# Designing a minibinder for a Capnocytophaga sensor of ECF-type sigma factor

The target is a sensor of ECF-type sigma factor from Capnocytophaga, possibly a single domain of the protein.

Target sequence: MKLIYTFLLFNLFTFSVFAQKEDSYERIKTLKIGYITEEVSLTAEEAKKFWPIYEKYNKILHDLHTEAKTCRRHGFSKKENLTEKEALEILKKDTELGDKISKISKDKDKELLKVISAQKLVLLKNAERDFHRKLMTQYKNSK

Starting binder: SSLSEEQEEELGEAFLVIVDIVAGEQIERVLAERGLSKDDLTPEELEELEDEVETRVNNAFMEAGLDVKLDEEDIVDYVRDYLENQ

Predicted structure:
């Protein structure tokens, strides 16, 4: 019976795929760090303070955006007969998450301005959009 | 020109790997929950499902800001909803 070998090969394959995905995320992160550092002209001193702040707030915002997507999907299920009360609760939750996202975004900018100039913050926002555009363009070219 | 041409190619290839893995894993996972595999779909149905998932992944990335990590549970939920509406 070859069940043990099949089980072992399946587990090795699954681990390899997970590692490949994580490696690809790390490669993109490394390229993004280099891109932002260059485009914003971060000094070594600025970068030491900038990156911990930037990463902290981006994780918080990512988690909030994830929560907001979940809220909208459950609230807009086409198979539910929503009561007025349920609909109001969903709309209230969506508004509260939007407000929290807006507040956290403002807090991020405020904290970054303690480390970099406003001119560099504008360059950061441009670099963010440009990096995403480059990623999508290169992805489409790779298909 | 902060990224070289080689770095831009690496960027696209790295994201392609992520999309292929995530789409494949989430489709198989949701089909398996229903006792199905890709072999239970017609080639047209499978292609449409794969295209819908890729569109969702691309939109999720566009919405994520600078954190490139995809919300894989959102993609799972999207696949579940798509199959339920078939």
């Amino acid at each position: 019976m070859k069940l043990i070998y099949t089980f072992l090969l399946f587990n090795l394959f699954t681990f390899s795929v997970f590692a490949q995905k994580e490696d690809s995320y790390e490669r993109i992160k490394t390229l993004k760090i280099g891109y932002i550092t260059e485009e914003v002209s971060l000094t070594a001193e600025e970068a030491k303070k900038f990156w911990p702040i930037y990463e902290k707030y981006n994780k918080i915002l990512h988690d909030l955006h994830t929560e907001a997507k979940t809220c909208r999907r459950h609230g807009f299920s086409k198979k539910e007969n929503l009561t007025e009360k349920e609909a109001l609760e969903i709309l209230k939750k969506d508004t509260e998450l939007g407000d929290k996202i807006s507040k956290i975004s403002k807090d991020k900018d405020k904290e970054l301005l303690k480390v970099i100039s406003a001119q560099k913050l504008v360059l950061l926002k441009n670099a963010e959009r440009d990096f995403h555009r480059k990623l999508m363009t290169q992805y489409k070219n790779s298909k | 020109s902060s990224l070289s041409e080689e770095q831009e190619e690496e960027l696209g290839e790295a994201f392609l790997v992520i999309v292929d893995i995530v789409a494949g894993e989430q489709i198989e996972r949701v089909l398996a929950e229903r006792g199905l595999s890709k072999d239970d779909l017609t080639p047209e149905e499978l292609e449409e499902l794969e295209d819908e998932v890729e569109t969702r992944v691309n939109n999720a990335f566009m919405e994520a800001g600078l954190d490139v990590k995809l919300d894989e549970e959102d993609i799972v939920d999207y696949v579940r909803d798509y199959l339920e509406n078939q």

All structures and binding outcomes here are computer predictions, not measurements.

## The second helix and its surroundings

The first step puts tryptophan in place of Glu54 and tyrosine in place of Asn58, both in the binder's second helix. Predicted affinity decreases. Glu54 had formed a salt bridge with target Lys143, and Asn58 had rested on target Met136. Both new rings lie against target Tyr139, and Tyr58 hydrogen-bonds to the Met136 backbone. However, binder Val19 loses Tyr139, suggesting that the rings displace existing packing.

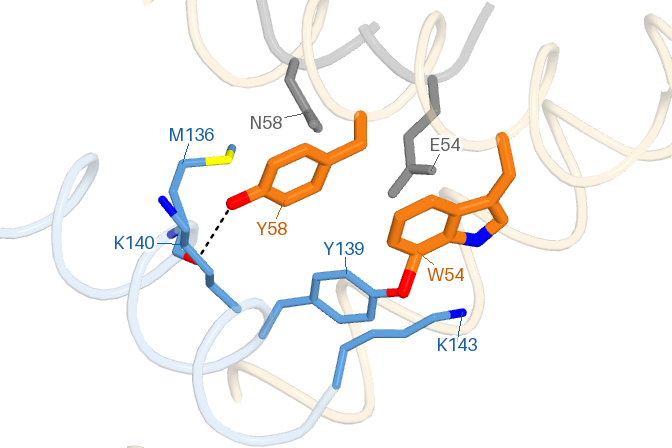
Tryptophan at 54 and tyrosine at 58 near target Met136, Tyr139 and Lys143, with old side chains gray, new ones orange and target residues blue. Dashes in these pictures mark polar contacts in a single prediction; a bond that most other predictions lack is treated as absent in the text.

With tryptophan in place of Glu54 alone, predicted affinity also falls. The ring covers target Leu135, Met136 and Tyr139, and binder Asp51 takes over the salt bridge to Lys143. Meanwhile, binder Glu8 and Leu11 lose contact with target Gln138 and Lys134, respectively, which may outweigh the local gain.

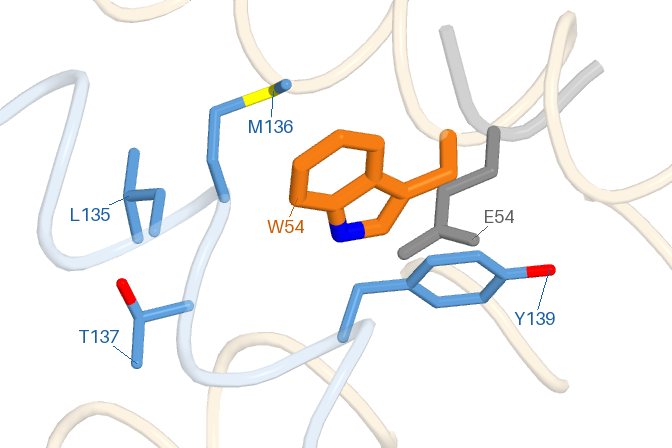
Tryptophan in place of Glu54, with target Leu135, Met136 and Tyr139.

## The first helix and the loop

Tryptophan in place of Ile18 in the first helix, together with arginine in place of Asp71 in the loop after the second, is predicted to impair binding. Trp18 keeps isoleucine's contacts with target Ser24 and Tyr25 and adds Ile28. Asp71 had only grazed target Thr66, whereas Arg71 sits near the like charge of target Lys140. The binder also shifts, so repulsion and bulk are both plausible causes.

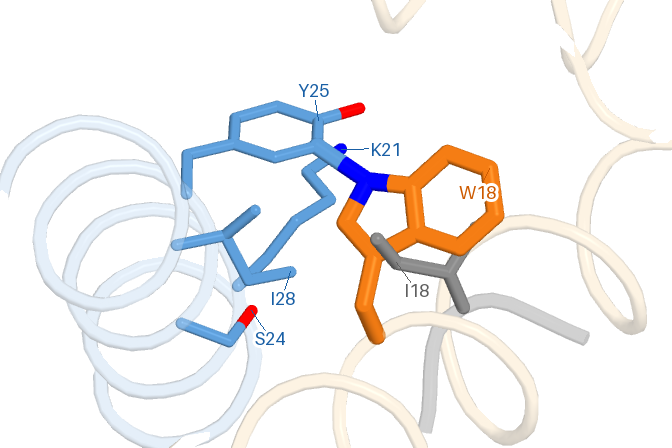
Tryptophan in place of Ile18, with target Lys21, Ser24, Tyr25 and Ile28.

Aspartate in place of Phe15 is predicted to be severely damaging. This first-helix ring had nestled among target Ile28, Leu135 and Tyr139, and the mutant yields no reliable model of the complex. A short, charged side chain probably cannot fill that hydrophobic space or pay the cost of shedding water.

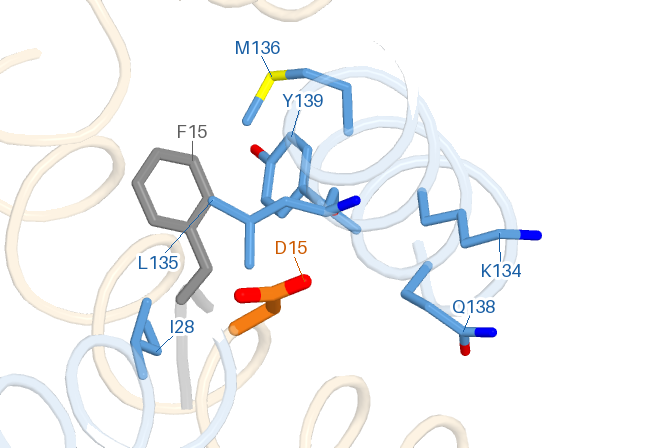
Aspartate in place of Phe15, with target Ile28, Leu135 and Tyr139.

The next step, tryptophan in place of Asp71, is computed to be unfavorable. The ring reaches target His132, where aspartate had contributed little. But backbone hydrogen bonds from binder Leu66 to target Lys32 and from binder Leu70 to target Tyr25 disappear. Accommodating a large residue here seems to disturb the loop.

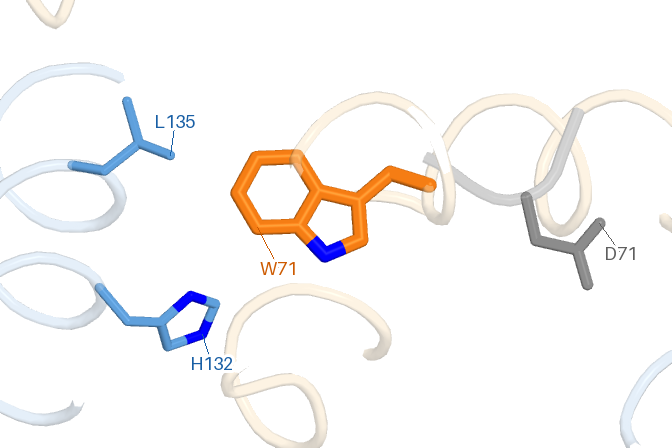
Tryptophan in place of Asp71, with target His132 and Leu135.

Predicted affinity drops with phenylalanine in place of Leu11. In the first helix, leucine touches target Ile28, Leu31, Phe131, Lys134 and Leu135, while the flat ring misses Ile28 and Lys134. Both side chains are hydrophobic, so shape probably makes the difference.

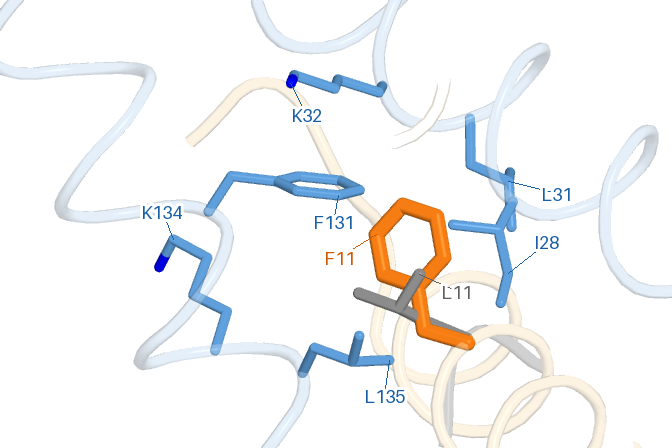
Phenylalanine in place of Leu11, with target Ile28, Leu31, Phe131, Lys134 and Leu135.

Pairing tyrosine in place of Met62 with glutamate in place of Asp74 lowers predicted affinity sharply. Met62, in the second helix, had brushed target Met136, and Asp74, in the third, had formed a salt bridge with target Arg73. No dependable binding arrangement emerges, and this step cannot separate the two mutations.

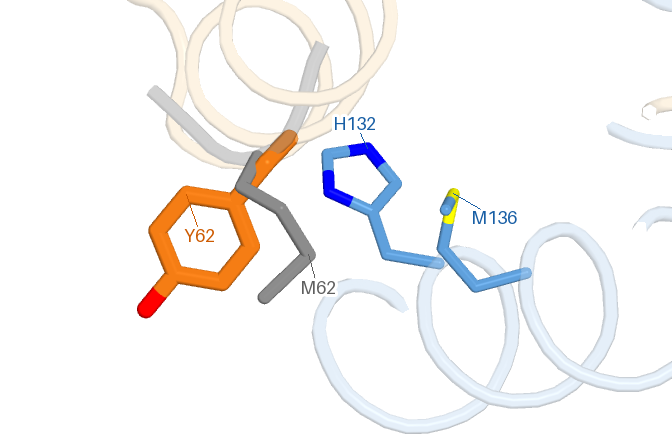
Tyrosine in place of Met62, overlaid on the earlier complex near target His132 and Met136.

Isoleucine in place of Leu16 is computed to be unfavorable. Either side chain lies against target Tyr139 and Ser142, so the contacts do not explain the decline. Isoleucine's branch near the backbone may suit the first helix less well.

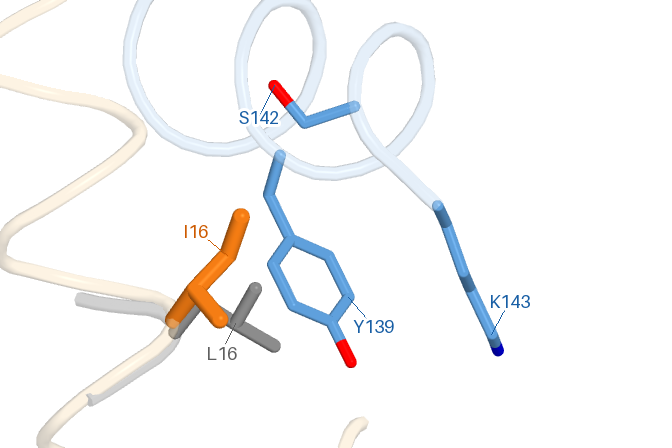
Isoleucine in place of Leu16, with target Tyr139, Ser142 and Lys143.

Earlier in that helix, leucine in place of Gln7 and tryptophan in place of Glu10 are predicted to impair binding greatly. Both original residues touch target Leu31, and Glu10 forms a salt bridge with target Arg27. Losing that charge pair could matter, but the complex is too uncertain to assign blame.

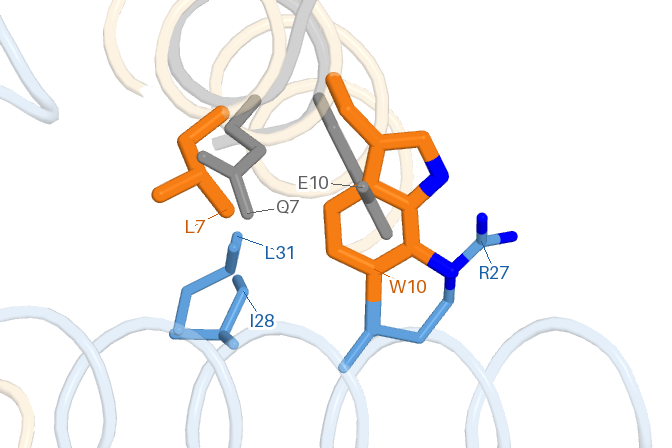
Leucine at 7 and tryptophan at 10, with target Arg27, Ile28 and Leu31.

With arginine in place of Gly65, predicted affinity falls steeply, and the binder finds no convincing placement. This loop glycine had hydrogen-bonded through its backbone to target His132. Glycine permits turns that other residues resist, so arginine may distort the loop or simply lack room.

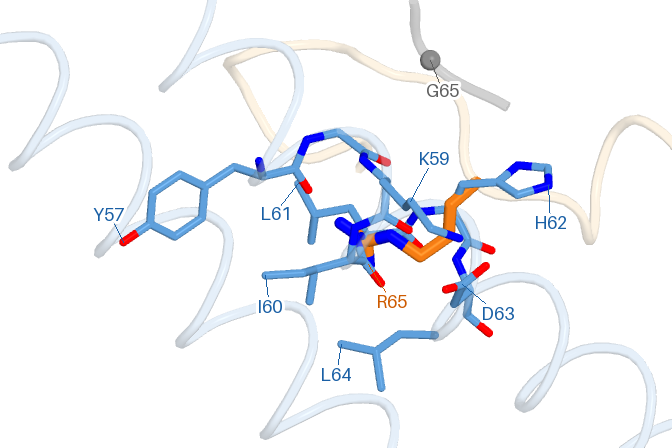
Arginine in place of Gly65, overlaid on the earlier complex near target Asn58, Lys59 and His62.

Arginine in place of Leu11 is predicted to be highly damaging, again leaving no trustworthy complex. It brings a charge to where leucine met target Ile28, Leu31, Phe131 and Leu135. Together with the phenylalanine result, this suggests that the site needs both nonpolar chemistry and a particular shape.

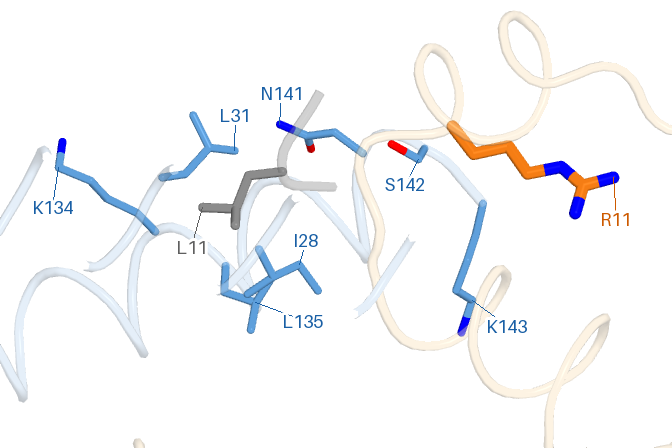
Arginine in place of Leu11, overlaid on the earlier complex near target Ile28, Leu31 and Leu135.

Histidine in place of Phe61, in the second helix, is predicted to be tolerated, with about the same result as the best design so far. Phenylalanine had leaned on target His132, Leu135 and Met136, while histidine makes no lasting contact. That packing apparently contributes little. The mutation is not kept.

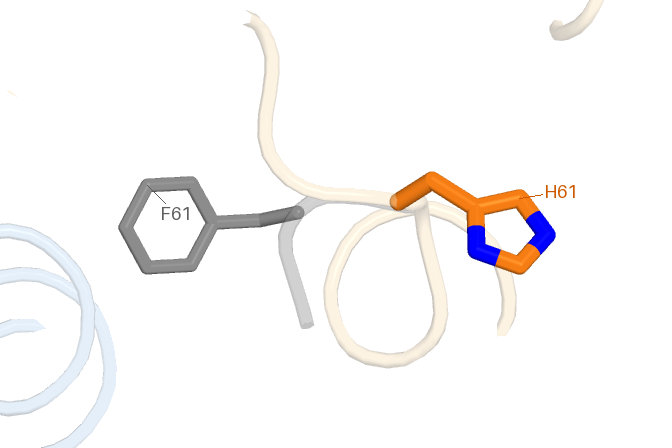
Histidine in place of Phe61, with no target residue near enough to be drawn.

A large decrease in predicted affinity follows from threonine in place of Glu10 and leucine in place of Asp67. The first removes the charge that paired with target Arg27, and the second alters a loop residue resting on target His62. Each removes an acid facing a lysine-rich target, but without a credible complex the cause stays open.

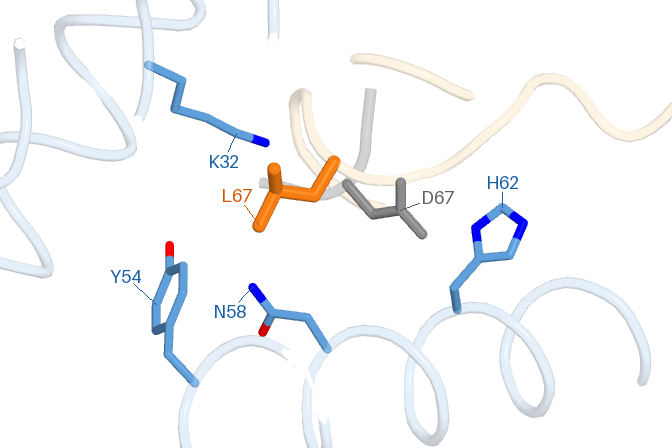
Leucine in place of Asp67, overlaid on the earlier complex near target Lys32, Asn58 and His62.

Serine in place of Glu25, combined with phenylalanine in place of Leu66, is computed to be strongly unfavorable. Glu25, in the first helix, had a salt bridge with target Lys21. Leu66 had touched target Glu128 and made a backbone hydrogen bond to target Lys32. The new placement is unreliable, and either lost charge or a crowded loop could be responsible.

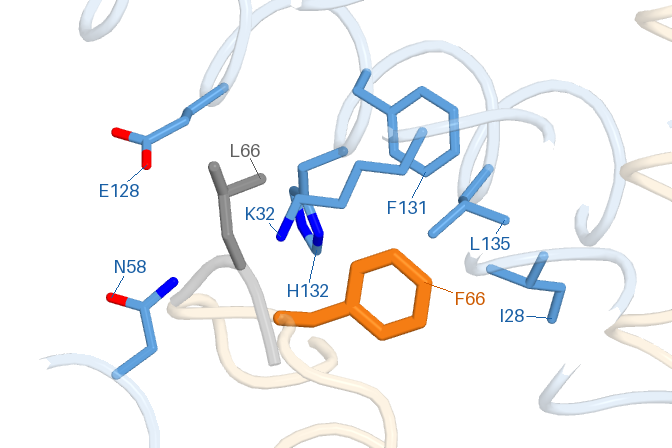
Phenylalanine in place of Leu66, with target Ile28, Lys32, Glu128 and His132.

Tyrosine in place of the binder's Lys69 is predicted to improve binding greatly, and this becomes the best design so far. The loop lysine had lain against target Tyr25, whereas the tyrosine only skims target His132 and Met136. The gain probably comes from an accompanying shift of the binder, perhaps eased by removing a positive charge. Binder Asp51 now forms a salt bridge with target Arg73, and binder Glu54 trades target Lys143 for the target's own Lys69. Binder Leu70 rests on target Met136 and Tyr139.

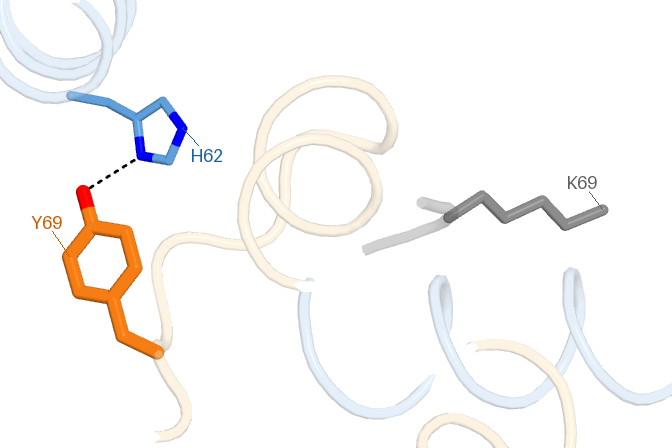
Tyrosine in place of binder Lys69, with target His62.

## The polar rim and the hydrophobic center

On the Tyr69 design, glutamate in place of both Val17 and Asp74 raises predicted affinity, and both mutations carry forward. Val17, in the first helix, had merely touched target Gln20 and Ser24, while Glu17 hydrogen-bonds to these polar neighbors. Glu74 keeps the salt bridge that Asp74 has with target Lys140 in the shifted arrangement. Its longer side chain also pairs with target Lys143 and lies on Tyr139. Neither mutation can take sole credit. Glu74 appeared earlier in a poorly scoring pair, so its partner mutation or the binder's placement seems to matter.

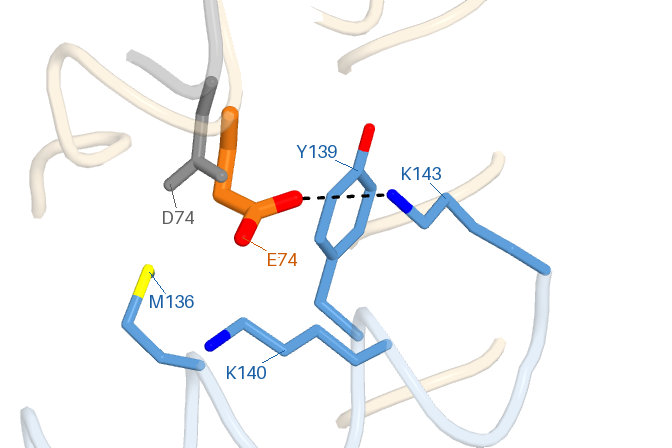
Glutamate in place of Asp74, with target Tyr139, Lys140 and Lys143.

Adding valine in place of Leu11 and phenylalanine in place of Leu70 makes predicted affinity fall sharply, so neither is kept. The shorter valine retains target Leu31 and Leu135 but no longer reaches Ile28 or Phe131. In the loop, Phe70 keeps target Met136 but loses Tyr139. Poorer packing at either position could explain the outcome.

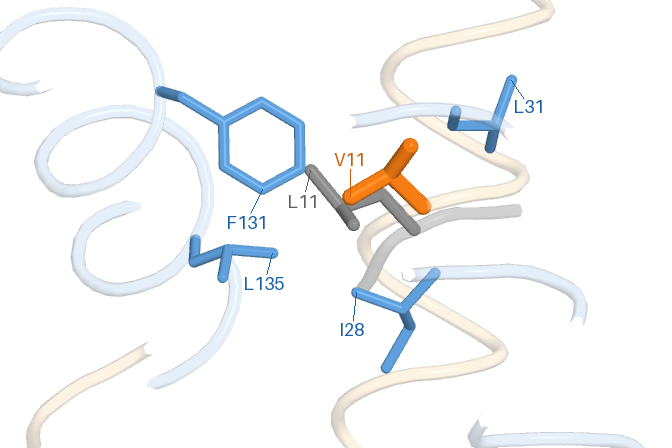
Valine in place of Leu11, with target Ile28, Leu31, Phe131 and Leu135.

## The whole interface

The best design overall has glutamate in place of Val17, tyrosine in place of Lys69 and glutamate in place of Asp74. It is predicted to bind far better than the starting design, with a confidently modelled interface.

Final binder: SSLSEEQEEELGEAFLEIVDIVAGEQIERVLAERGLSKDDLTPEELEELEDEVETRVNNAFMEAGLDVYLDEEEIVDYVRDYLENQ

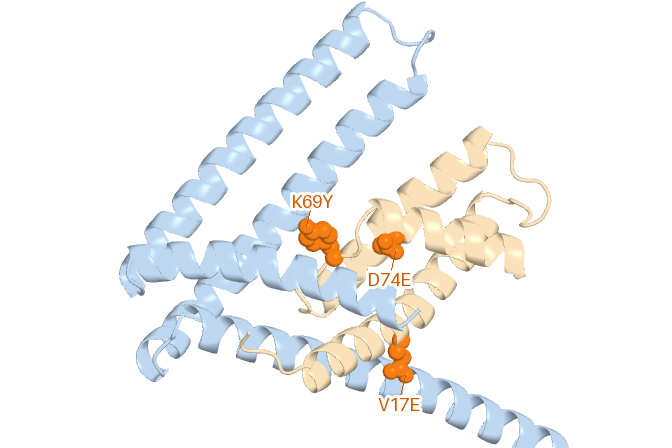
The final complex, with the target pale blue, the binder pale orange and the mutated side chains as orange spheres.

The predictions favor a closely fitted hydrophobic center on the binder's first helix. Leu11 and Phe15 cover target Ile28, Leu31, Phe131, Leu135 and Tyr139, flanked by binder Leu16, Ile18 and Leu70. Leucine is preferred over every alternative tried at 11, and over isoleucine at 16.

Around this center, they favor acidic side chains. Binder Glu10 faces target Arg27, Asp51 and Glu54 face target Arg73, and Glu74 faces target Lys140 and Lys143, while Glu17 hydrogen-bonds to target Gln20 and Ser24. Several of these assignments rest on modelled contacts or paired mutations. In the binder's loop, the predictions favor keeping glycine at 65 and using tyrosine at 69, where the largest gain arises.

They disfavor charges at binder positions 11 and 15, arginine at 65, and tryptophan at 54 or 71, where new contacts come at the expense of existing ones.